Q: The target is a DUF2383 domain-containing protein from Glaesserella parasuis: MHNPILNQKMRLVDLGVVTCIDSVIRHCEILLNENSSEAEQTRAKAQIRLNAGIYRNTLDELVLALDEPSFTKSSMKQTACCKSLPSELPEIIEQCEKIVLAVETEKALVNVYENYTSLLRTCDKDYLLNEINALSHVHHVYLQHISDEVNRLQSMLQGGSNANP

The starting design is a 76-residue minibinder: MSDEAELAKELLKLIKAFDSDDDDDLDKLDDIVDKVLGFPSSATYIMVAGAKYMDDPDSEYYDEFVDSLEEAIESN

Here is the predicted structure of the unmutated complex.
Amino acid sequence: MHNPILNQKMRLVDLGVVTCIDSVIRHCEILLNENSSEAEQTRAKAQIRLNAGIYRNTLDELVLALDEPSFTKSSMKQTACCKSLPSELPEIIEQCEKIVLAVETEKALVNVYENYTSLLRTCDKDYLLNEINALSHVHHVYLQHISDEVNRLQSMLQGGSNANP
Amino acid sequence: MSDEAELAKELLKLIKAFDSDDDDDLDKLDDIVDKVLGFPSSATYIMVAGAKYMDDPDSEYYDEFVDSLEEAIESN
């Protein structure tokens, strides 16, 4: 049985959000390399813009899925309809709120990140590329944190979802 | 014709005319990127296919990208 939370976790992994950030880092390294050709630099700038945009779109879809009333209400309805689970409901609500806050925080950081990557159309100074790389590493860590919190919620729900079907 | 189908047609024309081995055609990359990023967030599959092709212009990646654009045209 697939839970909407599990499905969104799997989409985050399956859409390769982490690989988009790895691609940005790799192509920033090409731009920082004094030996890269003009053609390699032009292709790298395009890749950075594309992968930053793909990351932003994938995260937007995740935020929408986590903000959907059906995600939260389905999880709460499944837990609440079993008498064996009433003591866990406040902890599940708190965990959902923690995940939403973490995702909202990451979305704000992604806005900064995308603004930096868009500047590559008109600017490719080394400090800009180094900051894009630093932000990419922050996104790696924070995305893993969000994934861990989603996995925690899924573990909390599995006892309830396995109880009745 | 939907906006997504029109965008896919325009991008398909650009990609079919784009010679990835010709450094003079790299001037077109900004327009190509702008069009790829113009798809709605639900079309991430198209964006991924485009990024793969432009990173490594292999005939398999070209076919995947073209197929994604043709699917967008036919679905709308």

How does it sit?

A: All structures and outcomes here are computed, with no affinity measurements behind them. The binder's second and third helices, and the loop between them, lie against a helical face of the target. Binder Leu26, Leu29, Val33 and Leu37 follow a strip from target Ala39 to Gly53, while binder Asp30, Asp34 and Asp55 pair with target arginines.

Q: The first trial is Val33→Leu/Asp34→Arg/Thr44→Gln. Val33 rests on target Ala46, Arg49 and Leu50, Asp34 pairs with Arg49, and Thr44 grazes the area around Asn57. Is predicted binding preserved, improved or reduced?

A: Greatly reduced, with no reliable pose. Placing arginine opposite target Arg49 could turn attraction into repulsion, though no replacement is isolated.

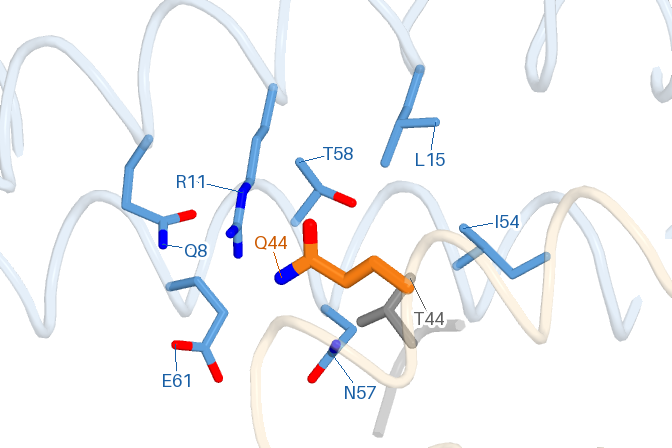
Thr44→Gln near target Ile54, Asn57, Thr58 and Glu61, with the old side chain gray, the new one orange and target residues blue. Only one of the repeated predictions is pictured each time, with dashes for its possible hydrogen bonds; the text counts only contacts that most of the models share.

Q: How does Val33→Glu, at that same contact with target Ala46, Arg49 and Leu50, fare against the parent, the best design so far?

A: Far worse in the prediction, which finds no convincing fit. Despite the nearby arginine, burying a charge against nonpolar groups is probably too costly.

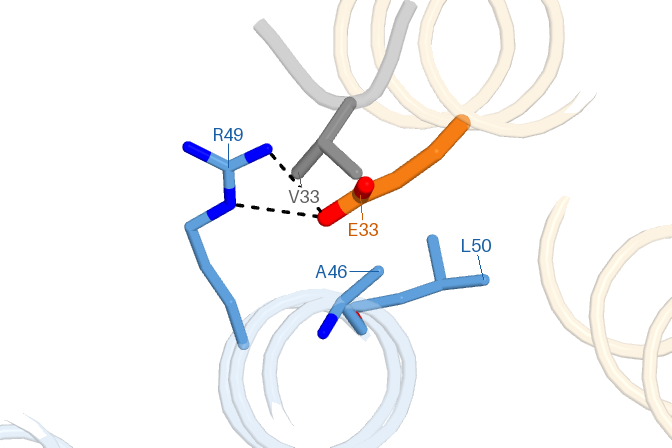
Val33→Glu beside target Ala46, Arg49 and Leu50.

Q: What consequence does Val33→Pro have at that site?

A: Predicted binding weakens. Proline keeps target Ala46 and Leu50 but misses Arg49, and binder Ser20 and Leu26 lose target Arg43, although binder Met54 gains a backbone hydrogen bond there. Proline may distort the helix.

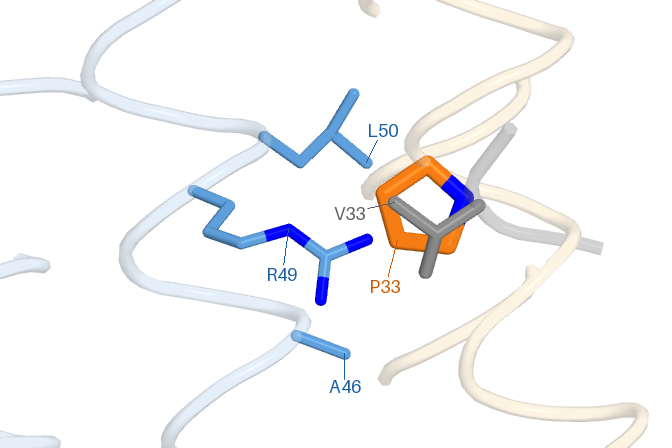
Val33→Pro beside target Ala46, Arg49 and Leu50.

Q: Asp34 pairs with target Arg49, Met47 lies against Ile54 and Asn57, and Met54 against Leu50. Would Asp34→Tyr/Met47→Leu/Met54→Gln hold more firmly?

A: No, far less firmly by prediction, with no dependable pose. Losing a salt bridge and nonpolar cover for target Leu50 could both contribute.

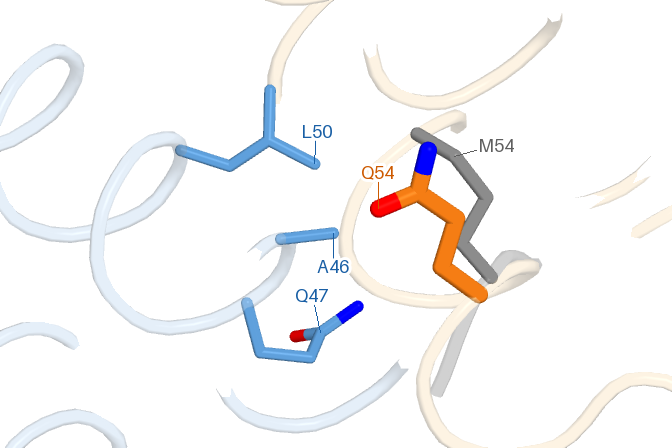
Met54→Gln, overlaid on the parent's pose, near target Ala46, Gln47 and Leu50.

Q: Leu26 meets target Ala39 and Arg43, Leu37 meets Leu50 and Gly53, and Ser41 meets Asn57 and Glu61. Would Leu26→Asn/Leu37→Met/Ser41→His be preferred?

A: No, the parent is predicted to bind better. Met37 keeps the old contacts, and His41 hydrogen-bonds to target Asn57 and reaches Asp60 and Leu64. However, Asn26 shifts to target Thr42, and binder Ser20 loses its bond to Arg43. That weakened end may outweigh the gains.

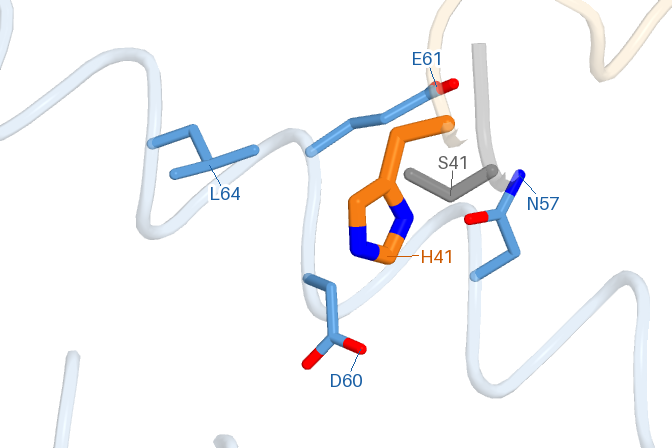
Ser41→His among target Asn57, Asp60, Glu61 and Leu64.

Q: With Ser41→Val alone, in the loop touching target Asn57 and Glu61, is binding preserved, improved or reduced?

A: Improved, by prediction, and this becomes the parent. Val41 contacts target Asp60, Glu61 and Leu64 and makes a backbone hydrogen bond to Asn57, while binder Thr44 gains a bond to Glu61. A compact nonpolar side chain seems to seat the loop better.

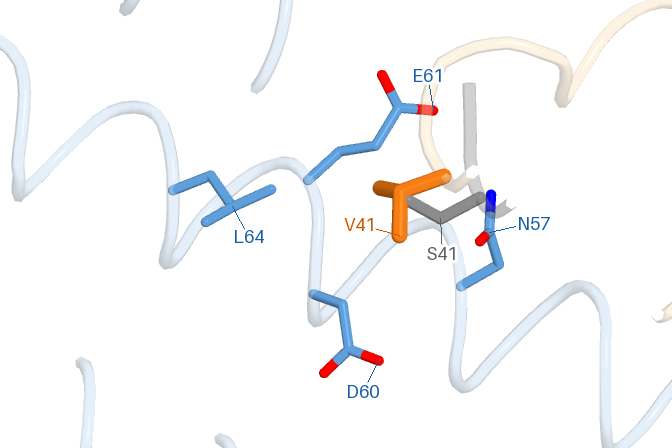
Ser41→Val among target Asn57, Asp60, Glu61 and Leu64.

Q: Val48 only brushes target Ile54 in this parent. How does Val48→Phe fare?

A: About equally in the model, so the parent stays. The ring reaches target Leu15, Gly16, Cys20, Ile54 and Thr58, but binder Val41 loses Asn57, Asp60 and Leu64. The gain and loss may cancel.

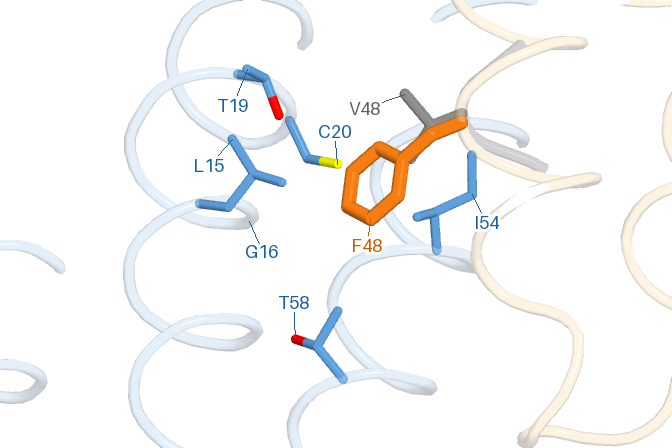
Val48→Phe among target Leu15, Gly16, Cys20, Ile54 and Thr58.

Q: Asp21 grazes target Arg43, Leu29 lies on Thr42, Arg43 and Ala46, and Asp55 bonds to Arg26 and His27. What does Asp21→Ile/Leu29→Val/Asp55→Ser do?

A: Predicted binding becomes much weaker, and the pose is uncertain. Serine cannot keep the salt bridge and valine has less reach, but their effects cannot be separated.

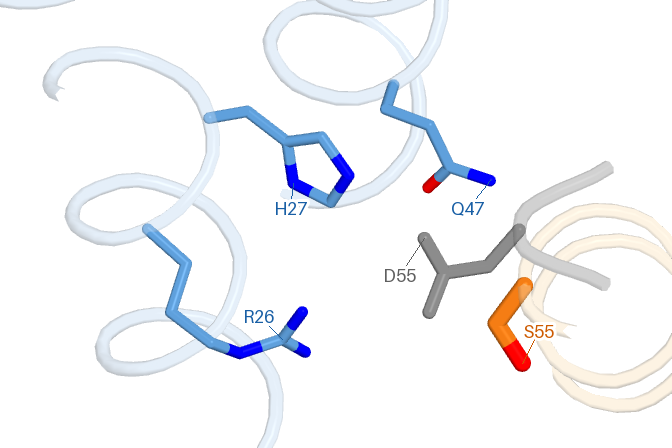
Asp55→Ser, overlaid on the parent's pose, near target Arg26, His27 and Gln47.

Q: Met47 touches target Ile54 and Asn57. Would Met47→Lys hold more firmly?

A: No, about as firmly as before, by prediction, and it is not kept. Lysine retains target Ile54 but not Asn57, and binder Val41 loses Asp60. Its hydrocarbon stem probably stands in for methionine.

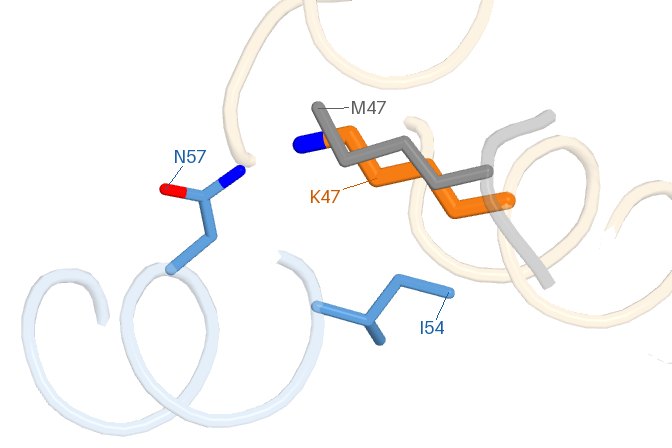
Met47→Lys beside target Ile54 and Asn57.

Q: Leu37 covers target Leu50 and Gly53, Thr44 hydrogen-bonds to Asn57 and Glu61, and Met54 now just skims Ala46, Gln47 and Leu50. Would Leu37→Val/Thr44→Val/Met54→Gln be preferred?

A: No, the parent is predicted to bind far better, and the variant has no trustworthy pose. Valine lacks both leucine's length and threonine's hydroxyl, and either could matter.

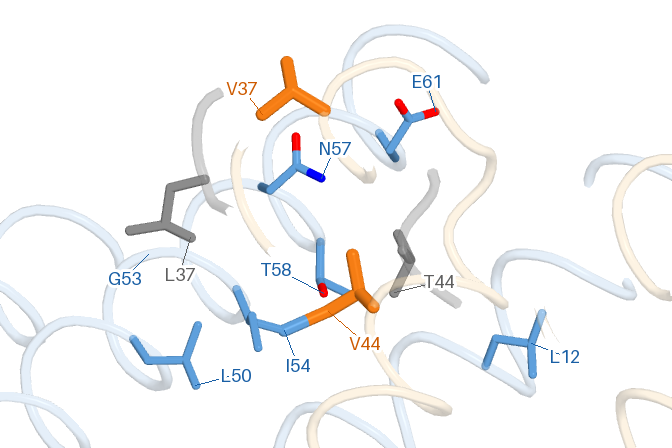
Thr44→Val and Leu37→Val near target Leu50, Gly53, Asn57 and Glu61.

Q: Val48 brushes target Ile54, Ala51 touches Leu50 and bonds to Gln47 through the backbone, and binder Tyr61 has no lasting contact. Does Val48→Phe/Ala51→Gly/Tyr61→Asn preserve, improve or reduce binding?

A: It improves predicted binding, and all three carry forward. Phe48 reaches the same pocket as before, now with binder Val41 keeping its contacts. Gly51 makes little contact and Asn61 none that persists. Binder Leu37 gains target Ile54, and binder Asp55 trades target His27 for Ser23. Since Phe48 alone was neutral, its companions appear to matter, perhaps because glycine lets the helix settle closer.

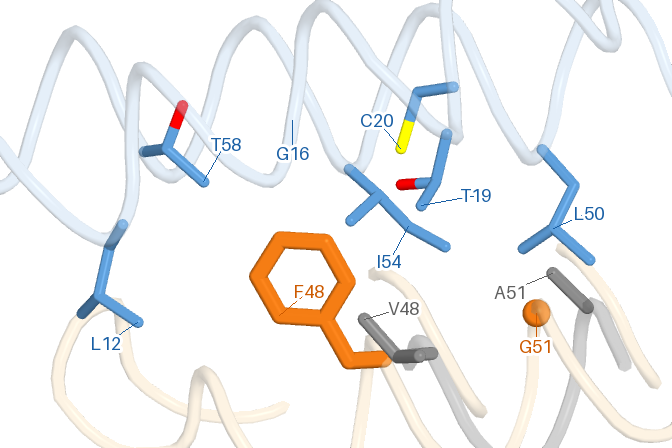
Val48→Phe and Ala51→Gly near target Gly16, Cys20, Leu50, Ile54 and Thr58.

Q: Phe18 sits in a loop with no consistent target contact. How does Phe18→Tyr fare?

A: About equally in the prediction, and the parent stays. Tyrosine only grazes target Arg43, apparently too lightly to matter.

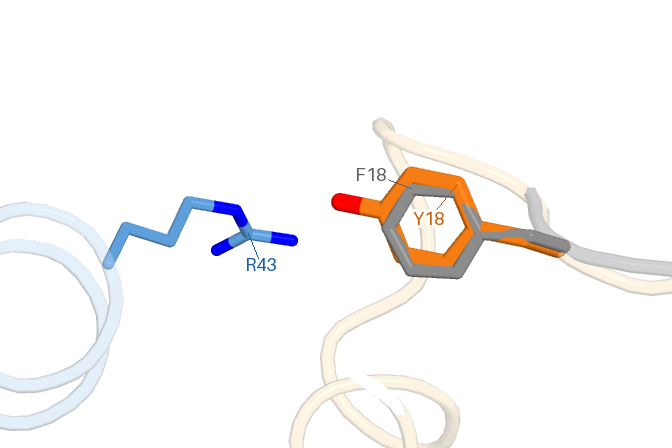
Phe18→Tyr near target Arg43.

Q: Asp3 has no steady contact, Thr44 touches target Leu12 and bonds to Asn57 and Glu61, and Met47 meets Ile54 and Asn57. What follows from Asp3→Glu/Thr44→Ile/Met47→Lys?

A: Much weaker predicted binding, without a credible pose. Lys47 was tolerated in an earlier parent, so suspicion falls on replacing Thr44, whose hydroxyl suits its polar partners.

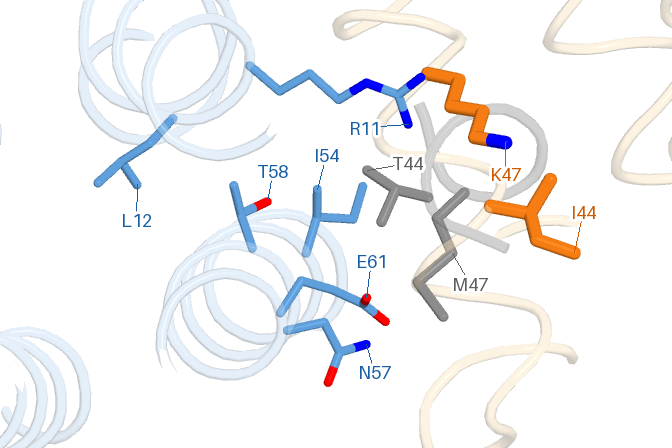
Thr44→Ile and Met47→Lys near target Leu12, Ile54, Asn57 and Glu61.

Q: Asp30 pairs with target Arg49, Val33 sits on Ala46, Arg49 and Leu50, and Phe48 fills the pocket by Leu15 and Ile54. Would Asp30→Lys/Val33→Met/Phe48→Pro hold more firmly?

A: No, far less firmly in the model, which cannot place it with confidence. Charge reversal, crowding and a helix-breaking proline are all plausible causes.

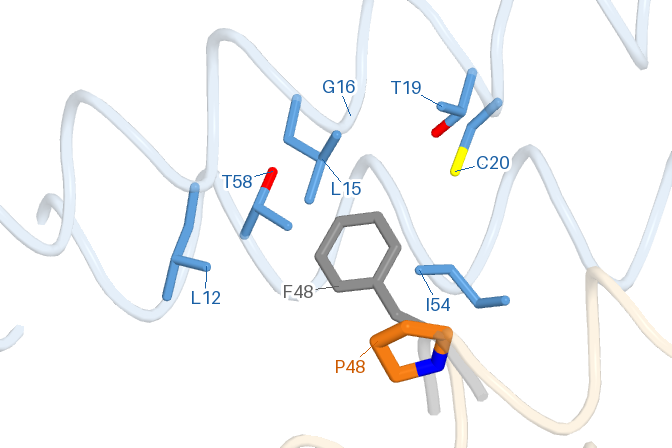
Phe48→Pro, overlaid on the parent's pose, near target Leu15, Gly16, Cys20 and Ile54.

Q: Leu29 lies on target Thr42, Arg43 and Ala46, Tyr45 has no stable contact, and Met47 meets Ile54 and Asn57. Would Leu29→Tyr/Tyr45→Leu/Met47→Gln be preferred?

A: No, the prediction favors the parent. Tyr29 leaves target Thr42 and hydrogen-bonds to Gln47, Leu45 skims target Leu12, and binder Gln47 bonds to target Asn57. Yet binder Asp30 and Val41 lose backbone hydrogen bonds, suggesting a less favorable seating.

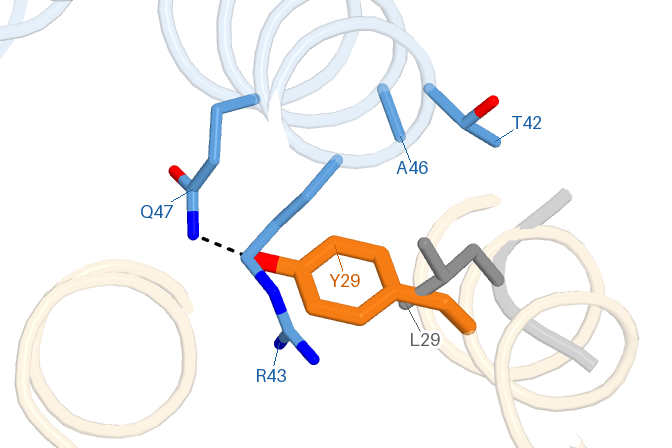
Leu29→Tyr among target Thr42, Arg43, Ala46 and Gln47.

Q: Leu26 and Leu29 cover the target from Ala39 to Ala46, and Phe48 occupies its pocket by Leu15. Is binding preserved, improved or reduced by Leu26→Ile/Leu29→Asn/Phe48→His?

A: Greatly reduced, by prediction. Ile26 keeps only target Thr42, and Asn29 hardly touches. His48 retains target Ile54 and bonds to Thr58 but loses Leu15, Gly16 and Cys20. Binder Asp23 also loses its salt bridge to target Arg43. Thinner nonpolar packing at both sites is the likely reason.

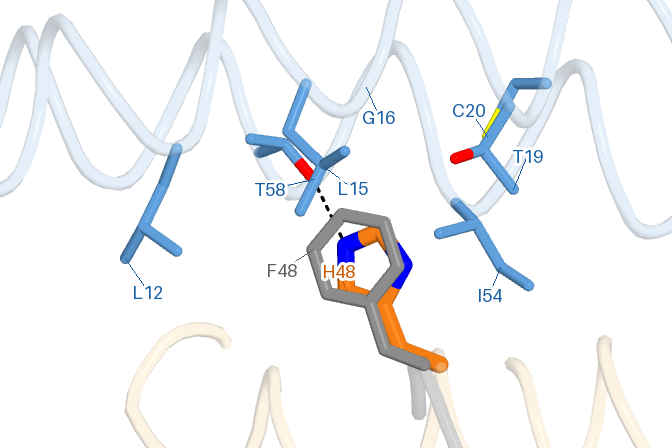
Phe48→His near target Leu15, Gly16, Cys20, Ile54 and Thr58.

Q: Which design is best overall?

A: The one carrying Ser41→Val/Val48→Phe/Ala51→Gly/Tyr61→Asn, predicted to bind far better than the start, with a confidently modelled interface: MSDEAELAKELLKLIKAFDSDDDDDLDKLDDIVDKVLGFPVSATYIMFAGGKYMDDPDSENYDEFVDSLEEAIESN

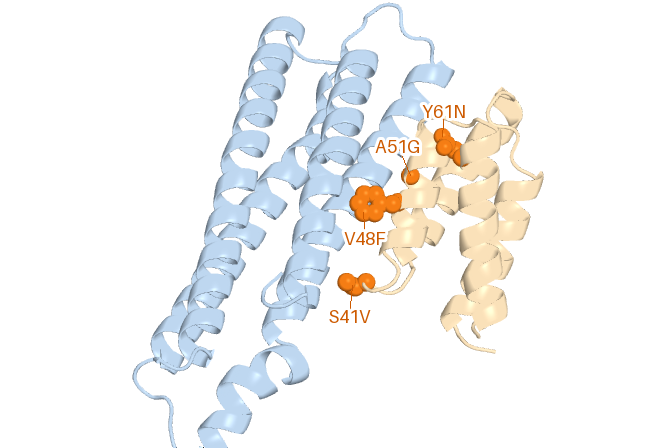
The final complex, with the target pale blue, the binder pale orange and side chains that differ from the start as orange spheres.

Q: What does this target want from a binder?

A: The predictions favor a nonpolar stripe of binder Leu26, Leu29, Val33, Val36 and Leu37 along target Ala39 to Ile54. Around it, binder Asp23, Asp30, Asp34 and Asp55 complement target Arg43, Arg49 and Arg26. They also favor valine at binder position 41, Thr44 bonding to target Asn57 and Glu61, and Phe48 in the pocket by target Leu15, accompanied by Gly51 and Asn61. Binder positions 18 and 47 tolerate tyrosine and lysine respectively.

They disfavor glutamate or proline at binder position 33. On weaker evidence from combined replacements, they also disfavor positive charges facing target Arg49, shorter or polar residues in the stripe, and replacing binder Thr44 or Phe48.